The target was SdhE, a small protein from Pseudomonadota that helps attach the FAD cofactor to succinate dehydrogenase; the chain modelled may have been only one domain of it.

Target sequence: MDNQLLLKKILYRSKYRGCKETDFLLGNFFTNHAQDLEQYDLELCEDFLNEDDMMIYDWIVTKDDFPKKYQKIILAIRNFHDINR

The binder was a nanobody, a single antibody domain that usually grips its target through three loops, CDR1, CDR2 and CDR3. Residues in both proteins were numbered sequentially along the chain shown, not by an antibody scheme.

Starting binder sequence: QVQLVESGGGPVEAGGSLRLSCAASGRNLRFYTLAWFRQAPGKEREFLSVLRILINEISIADSVKGRFTMSRDPAKITVYLQMNGLKPEDTAVYYCAAVKRGFRDDSREPSEYDDWGQGTQVTVSS

Backbone model:
């Protein structure tokens, strides 16, 4: 029950953030990973989605100095969108 | 880092038209914001237009809306600034600028852009 509610919150938050570029990157990733999001810590996913939209965008597309706790999620999003490296 | 090369500037008569080009090259360009700016002699750089590549959205500054339009080549990373009804006040160096960042409220500020072309001179005679 709590995980289902948290998952629905994560999916909604990933799509409706107000910055269109970030909406695109996060919404597509989390929607396509909805069935296997448990391989990620769901509370950590929620913490990530609570960060500033501009900072999230920069971490995904440009910056290497992102918080280590988000490394798995950020690298997965980068791989999903073929952001290289 | 992206390289930007402007072209298409030159002299033009008042009331005339000119189309500027900005050829962009680099990696992962789809995640960049590209903008046109201009700088008249003795003036600060003025924002003209922006392309948000990832979502294919264009915005034009109110001061030139209706006379200037921005577009892109769908097959390339080349952006255009079509300028119609040119006036002597449009005389300036026109710059293409880019940043690997999403669009924000402060993206109209020249200081928010990391990569700049060398500029192309537009001179509008009376």

No binding was ever measured: the structures and the effects of every mutation were computed by models. The site lay mostly on target helices. Lys20, Glu21, Thr22, Phe24 and Leu25 formed one stretch, and Met54, Tyr57, Asp58, Val61 and Thr62 another, with His81 nearby. The loop residues Arg17, Gly18, Cys19, Asp64, Ile83 and Asn84 completed it. It therefore offered greasy and aromatic surface, charges of both signs and exposed backbone. Each mutant below was built on the working design, meaning the best one found up to that point.

The first mutation was F31W, in CDR1. The binder's Phe31 packed against the target's Val61 and Ile83, and its backbone hydrogen-bonded to Tyr57. In silico, the F31W mutant's affinity was about on par with that of the working design, which stayed unchanged. Trp31 kept the backbone bond and reached Phe24, Leu25 and His81 as well, but the binder's Leu54 lost its contact with Leu25. That loss may have offset the wider aromatic contact.

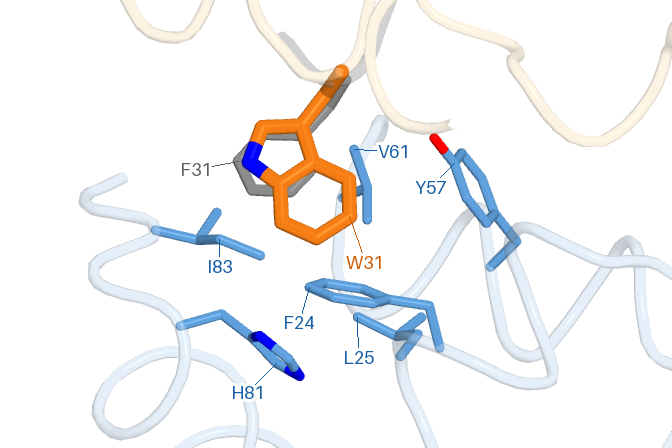
F31W in close-up, with the old side chain in gray, the new one in orange and target residues including Phe24, Leu25, Tyr57 and Val61 in blue. Throughout, dashed lines are the polar contacts of just the one model drawn; the text follows the consensus of the predictions, so the two can differ.

The next mutant carried K100A, in CDR3. The side chain of Lys100 packed on Val61 and hydrogen-bonded to that residue's backbone, while its own backbone bonded to Thr62. Once K100A was introduced, the binder became a tighter binder by prediction, and the mutation was carried forward. Ala100 made only light contact with Tyr57, Asp58, Val61 and Thr62. Elsewhere, Phe31 gained contacts with Leu25 and Tyr57, and Asn28 gained one with Ile83, though some CDR2 packing was lost. A smaller residue here may have let CDR1 sit closer.

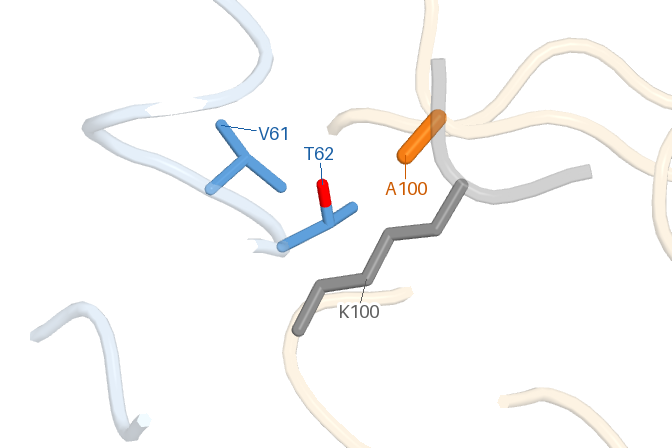
K100A in close-up, beside the target's Val61 and Thr62.

I55Y came next, in CDR2. Ile55 packed against the target's Lys20. Introducing I55Y was predicted to lower binding to the target by a large margin, so Ile55 was kept. The model found no reliable placement for the mutant, leaving no new contacts to interpret. The larger, more polar tyrosine may simply have fitted poorly where a compact greasy side chain had been.

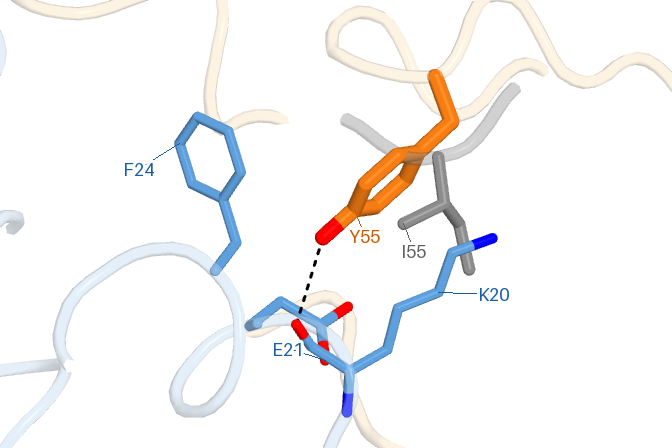
I55Y in close-up, near the target's Lys20, Glu21 and Phe24.

R52D also changed CDR2. Arg52 formed a salt bridge with the target's Glu21. In silico, the R52D mutant's affinity declined sharply relative to the working design, and the mutation was dropped. The complex could not be placed with confidence. The likely reason is charge: aspartate cannot pair with Glu21, and two negative groups repel.

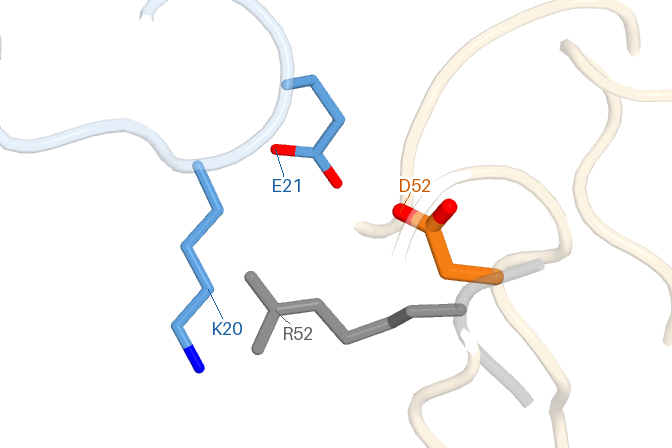
R52D in close-up, near the target's Lys20 and Glu21.

N28W turned to CDR1. Asn28 packed on Ile83, and its side chain hydrogen-bonded to the backbone of Asn84. Once N28W was introduced, the binder became a weaker binder in the model's estimate, and Asn28 stayed. Trp28 packed on Asp82, Ile83 and Asn84, and the neighboring Arg27 picked up a hydrogen bond to the backbone of Asn84. Even so, Asn28's own bond was gone, and the added packing apparently did not make up for it.

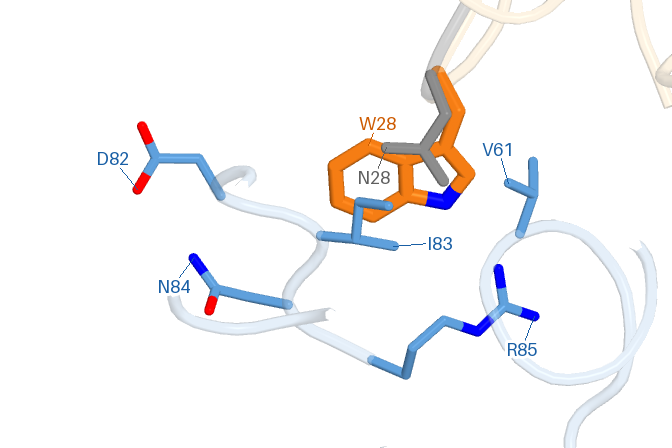
N28W in close-up, with the target's Val61, Asp82, Ile83, Asn84 and Arg85.

F31W was then tried on the working design that now carried Ala100. In this setting Phe31 already packed on Leu25, Tyr57, Val61, His81 and Ile83, and its backbone still bonded to Tyr57. Introducing F31W was predicted to raise binding to the target, and Trp31 joined the working design. It kept all those contacts and added Phe24, in keeping with a larger aromatic surface facing a greasy patch. The same mutation had made little difference beside Lys100, so its value seemed to depend on its surroundings; the contacts do not settle why.

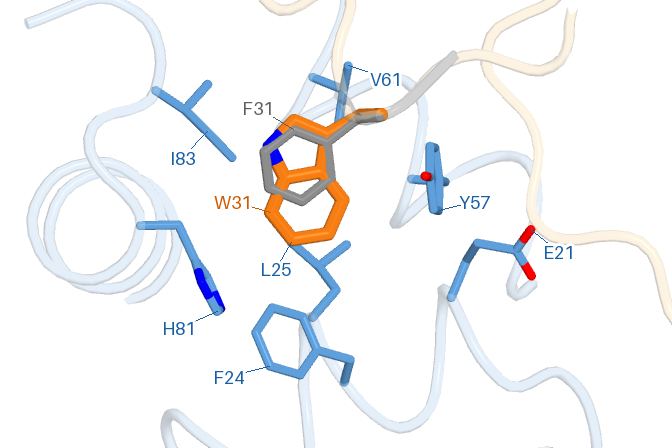
F31W in close-up on the design carrying Ala100, with target residues including Phe24, Leu25, Tyr57, Val61 and His81.

R52D was also tested in this newer setting, where Arg52 still formed its salt bridge with Glu21. In silico, the mutant's affinity again fell far below that of the working design, and Arg52 was retained. No dependable pose emerged. The charge argument held with either aromatic residue at position 31: this spot faced a negative target residue and appeared to need a positive partner.

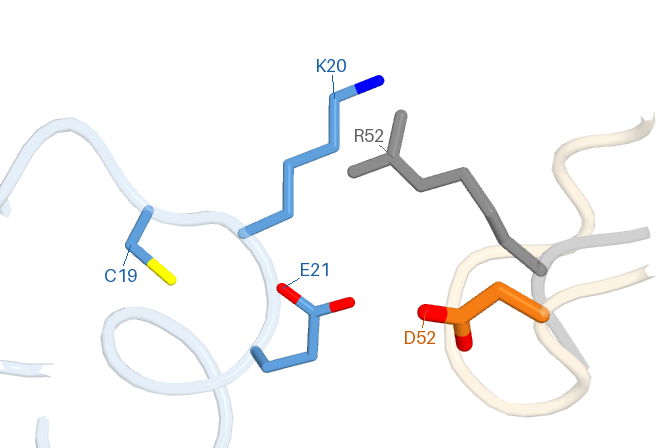
R52D in close-up on the design carrying Trp31, with the target's Cys19, Lys20 and Glu21.

The next mutant combined T33D+L54Q+I55V+G102R. Thr33 sat lightly against Glu21, Leu54 packed on Glu21 and Phe24, and Ile55 packed on Lys20. Gly102 lightly touched Cys19, Glu21, Thr22 and Tyr57. Once T33D+L54Q+I55V+G102R was introduced, the binder became a much weaker binder by prediction, and none of the four was kept. The model gave no trustworthy arrangement. Placing Asp33 near Glu21 and swapping greasy Leu54 for polar glutamine could both have hurt, but the blame cannot be divided among the mutations.

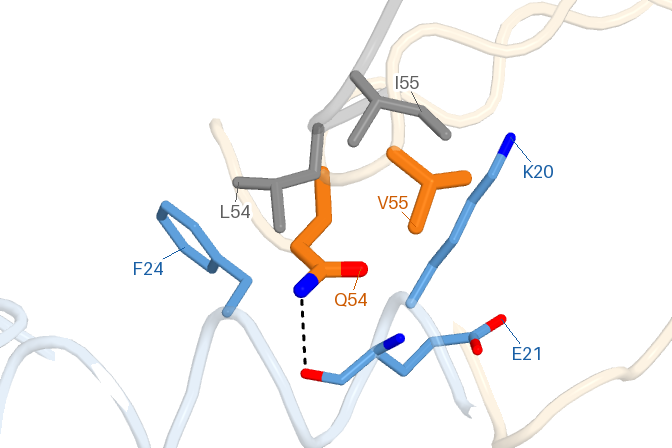
L54Q and I55V in close-up, with the target's Lys20, Glu21 and Phe24.

N28R returned to CDR1. By now the side chain of Asn28 hydrogen-bonded to the backbones of Val61 and Asn84, and it packed on Ile83. Introducing N28R was predicted to lower binding to the target severely, so Asn28 remained. Arg28 bonded to the backbones of Val61 and Ile83 and packed on both, but lost the link to Asn84. It also lay close to the target's Arg78, and repulsion between the two positive charges is a plausible cause. The binder's Arg30 lost its bond to the backbone of His81 too.

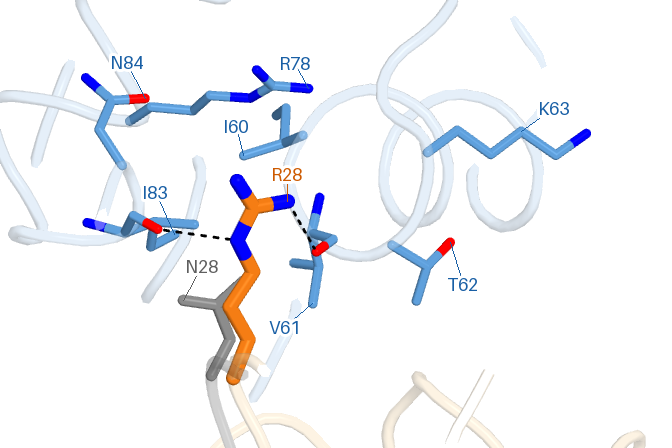
N28R in close-up, with target residues including Val61, Arg78, Ile83 and Asn84.

R27E+N28P+Y32K+G102F changed CDR1 and CDR3 together. Arg27 grazed Asn84, and Asn28 held the contacts just described. Tyr32 lightly touched Val61 and Thr62, and Gly102 sat near Cys19, Glu21, Thr22 and Tyr57. In silico, this mutant's affinity declined greatly relative to the working design, which was left as it was. Phe102 packed broadly, reaching Asp53 and Met54, and Ala100 gained contacts with Thr62. However, Glu27 and Pro28 had no steady contact with the target, and Lys32 only brushed Tyr57. Losing Asn28's hydrogen bonds probably contributed, though no single mutation was isolated.

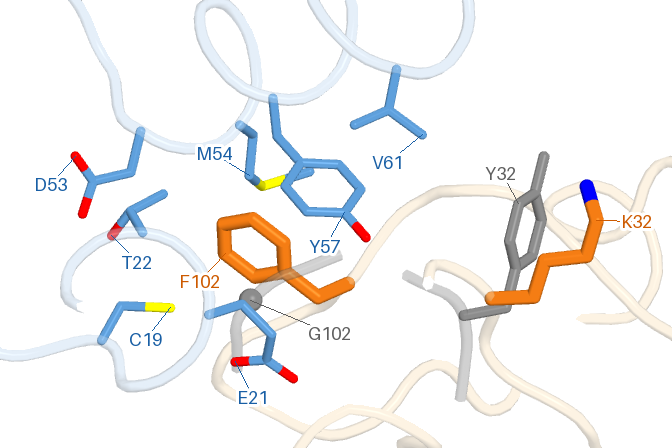
G102F and Y32K in close-up, with target residues including Cys19, Glu21, Met54, Tyr57 and Val61.

A100R put a long, charged side chain where Ala100 lightly touched Tyr57, Asp58, Val61 and Thr62. Once A100R was introduced, the binder became a far weaker binder according to the model, and Ala100 was kept. The mutant had no well-defined pose. Size is the likeliest problem, since exchanging the long Lys100 for alanine had been favorable.

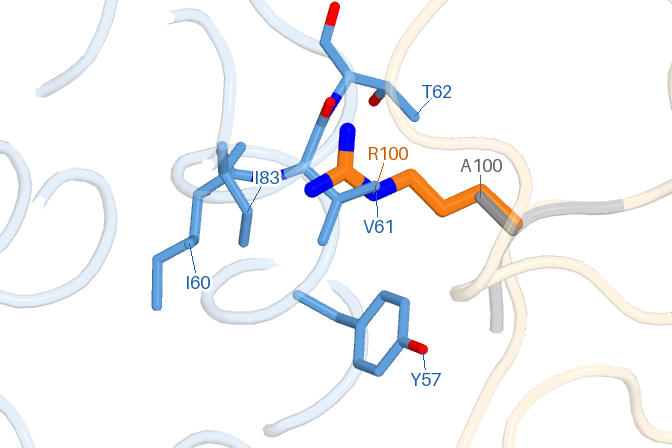
A100R in close-up, laid onto the earlier design's pose, with target residues including Tyr57, Val61, Thr62 and Ile83.

G102Y was a single change in CDR3. Gly102 made only light contact with Cys19, Glu21, Thr22 and Tyr57. Introducing G102Y was predicted to lower binding to the target, and glycine was retained. Tyr102 packed on Cys19, Glu21 and Tyr57, and Ala100 gained packing on Thr62. The contact list alone therefore does not explain the loss; a bulky side chain may have strained the loop.

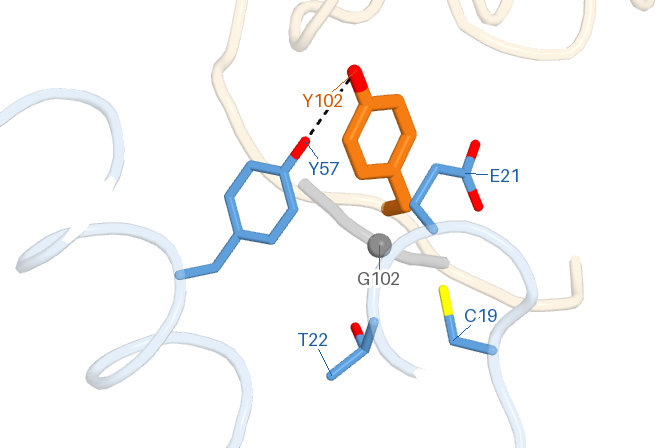
G102Y in close-up, with the target's Cys19, Glu21, Thr22 and Tyr57.

I53L+V99R+R101G+F103R spanned CDR2 and CDR3. Ile53 and Val99 had no steady contact with the target, Arg101 packed on Met54, and Phe103 lightly touched Cys19 and Glu21. In silico, the mutant's affinity improved greatly over the working design, and all four mutations were carried forward. Arg103 packed on Met54 and formed a salt bridge with Asp58, while Gly101 only grazed Glu21 and Tyr57. Leu53 and Arg99 still made no steady contact. Tyr32 gained packing on Thr62, whereas Arg30 lost its bond to His81. The new charge pair is the clearest candidate for the gain, but the four were never separated.

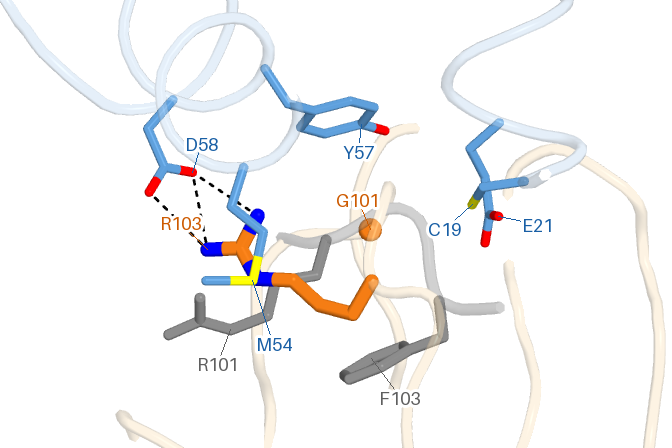
F103R and R101G in close-up, with the target's Cys19, Glu21, Met54, Tyr57 and Asp58.

R104K followed, also in CDR3. Arg104 lay lightly against Arg17, Gly18 and Cys19. Once R104K was introduced, the binder became neither a tighter nor a weaker binder, as far as the model could tell, and the working design kept its arginine. Lys104 packed on Gly18. Both residues are long and positively charged, which fits the small effect.

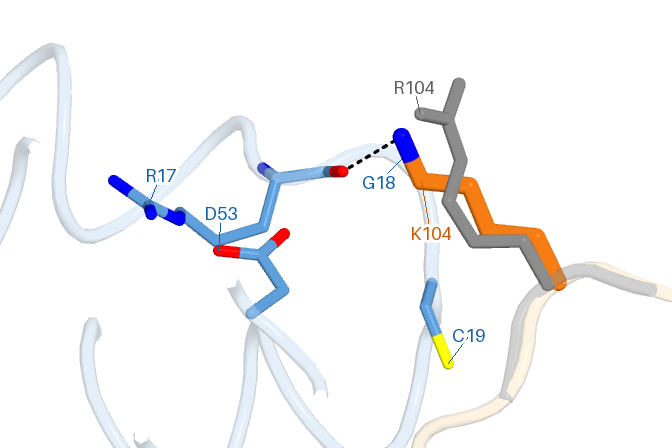
R104K in close-up, with the target's Arg17, Gly18, Cys19 and Asp53.

G102K tested a positive side chain at the glycine, which lightly touched Cys19, Glu21, Thr22, Met54 and Tyr57. Introducing G102K was predicted to lower binding to the target, and Gly102 stayed. Lys102 merely brushed Cys19, and the neighboring Arg103 lost its salt bridge with Asp58. Losing that charge pair probably mattered.

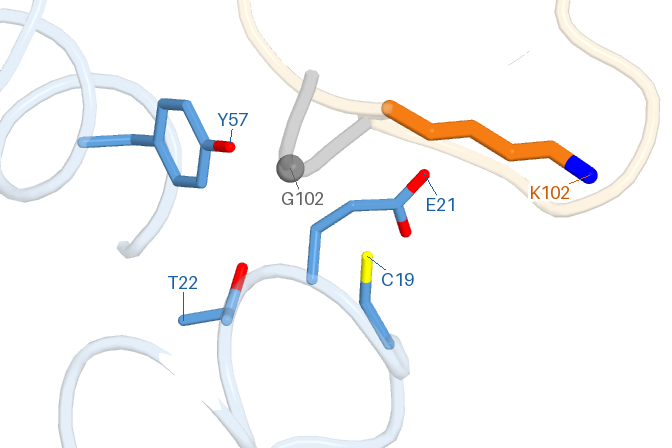
G102K in close-up, with the target's Cys19, Glu21, Thr22 and Tyr57.

R27N+R30L+G101K+R104K altered CDR1 and CDR3. Arg27 now formed a salt bridge with Asp64 and a hydrogen bond to Asn84. Arg30 sat lightly by His81, Gly101 by Glu21 and Tyr57, and Arg104 by Arg17, Gly18 and Cys19. In silico, the mutant's affinity declined relative to the working design, so none of these mutations was adopted. Asn27 only grazed Asn84, Leu30 had no steady contact, and Lys104 stayed peripheral. Lys101 packed on Met54 and Gly102 gained a backbone bond to Thr22, but Arg103 lost Asp58. Two salt bridges had gone, a likely cause, though the mutations responsible cannot be singled out.

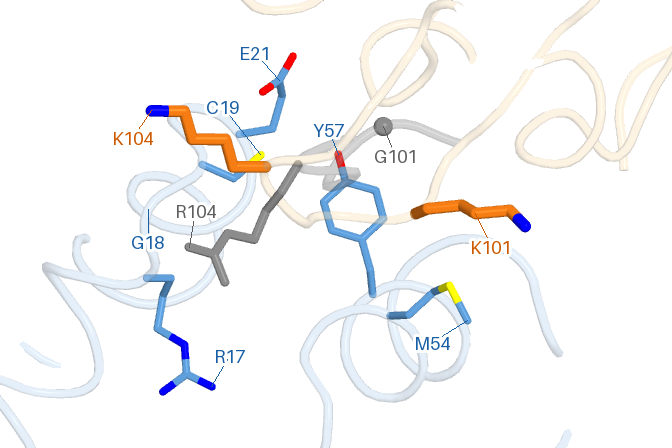
R104K and G101K in close-up, with target residues including Arg17, Gly18, Glu21, Met54 and Tyr57.

The best design overall was the one carrying K100A+F31W+I53L+V99R+R101G+F103R, predicted to bind far better than the starting binder.

Best binder sequence: QVQLVESGGGPVEAGGSLRLSCAASGRNLRWYTLAWFRQAPGKEREFLSVLRLLINEISIADSVKGRFTMSRDPAKITVYLQMNGLKPEDTAVYYCAARAGGRRDDSREPSEYDDWGQGTQVTVSS

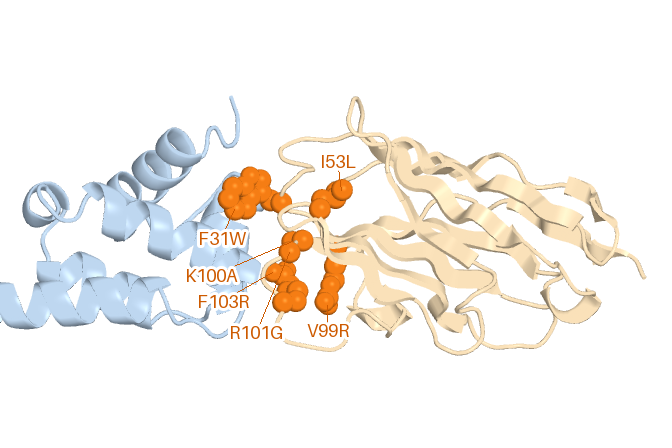
The whole complex, with the target in pale blue, the binder in pale orange and the side chains that differ from the start as orange spheres.

Taken together, the predictions favored a binder that matched this site's charges and filled its greasy patch. Position 52 needed a positive side chain for Glu21, and aspartate was strongly disfavored there in both settings. Arg103 facing Asp58 and Arg27 facing Asp64 looked valuable too, although the evidence for each came from mutations made together. Position 31 suited a broad aromatic residue against Phe24, Leu25, Tyr57, Val61 and Ile83, with tryptophan favored over phenylalanine once position 100 was alanine. Asparagine was the best choice tried at position 28, where it hydrogen-bonded around Asn84; tryptophan and arginine were each worse.

Small residues did best at two CDR3 positions. Alanine beat both lysine and arginine at 100, and glycine at 102 was favored over tyrosine and lysine, even when the larger side chain made more contact. In CDR2, isoleucine at 55 was preferred to tyrosine against Lys20, while Leu54 supplied greasy contact with Phe24 but was never tested alone. Position 104 tolerated either arginine or lysine. The things to avoid were negative charge near Glu21, extra positive charge near Arg78, and bulk added to CDR3 merely to gain contacts.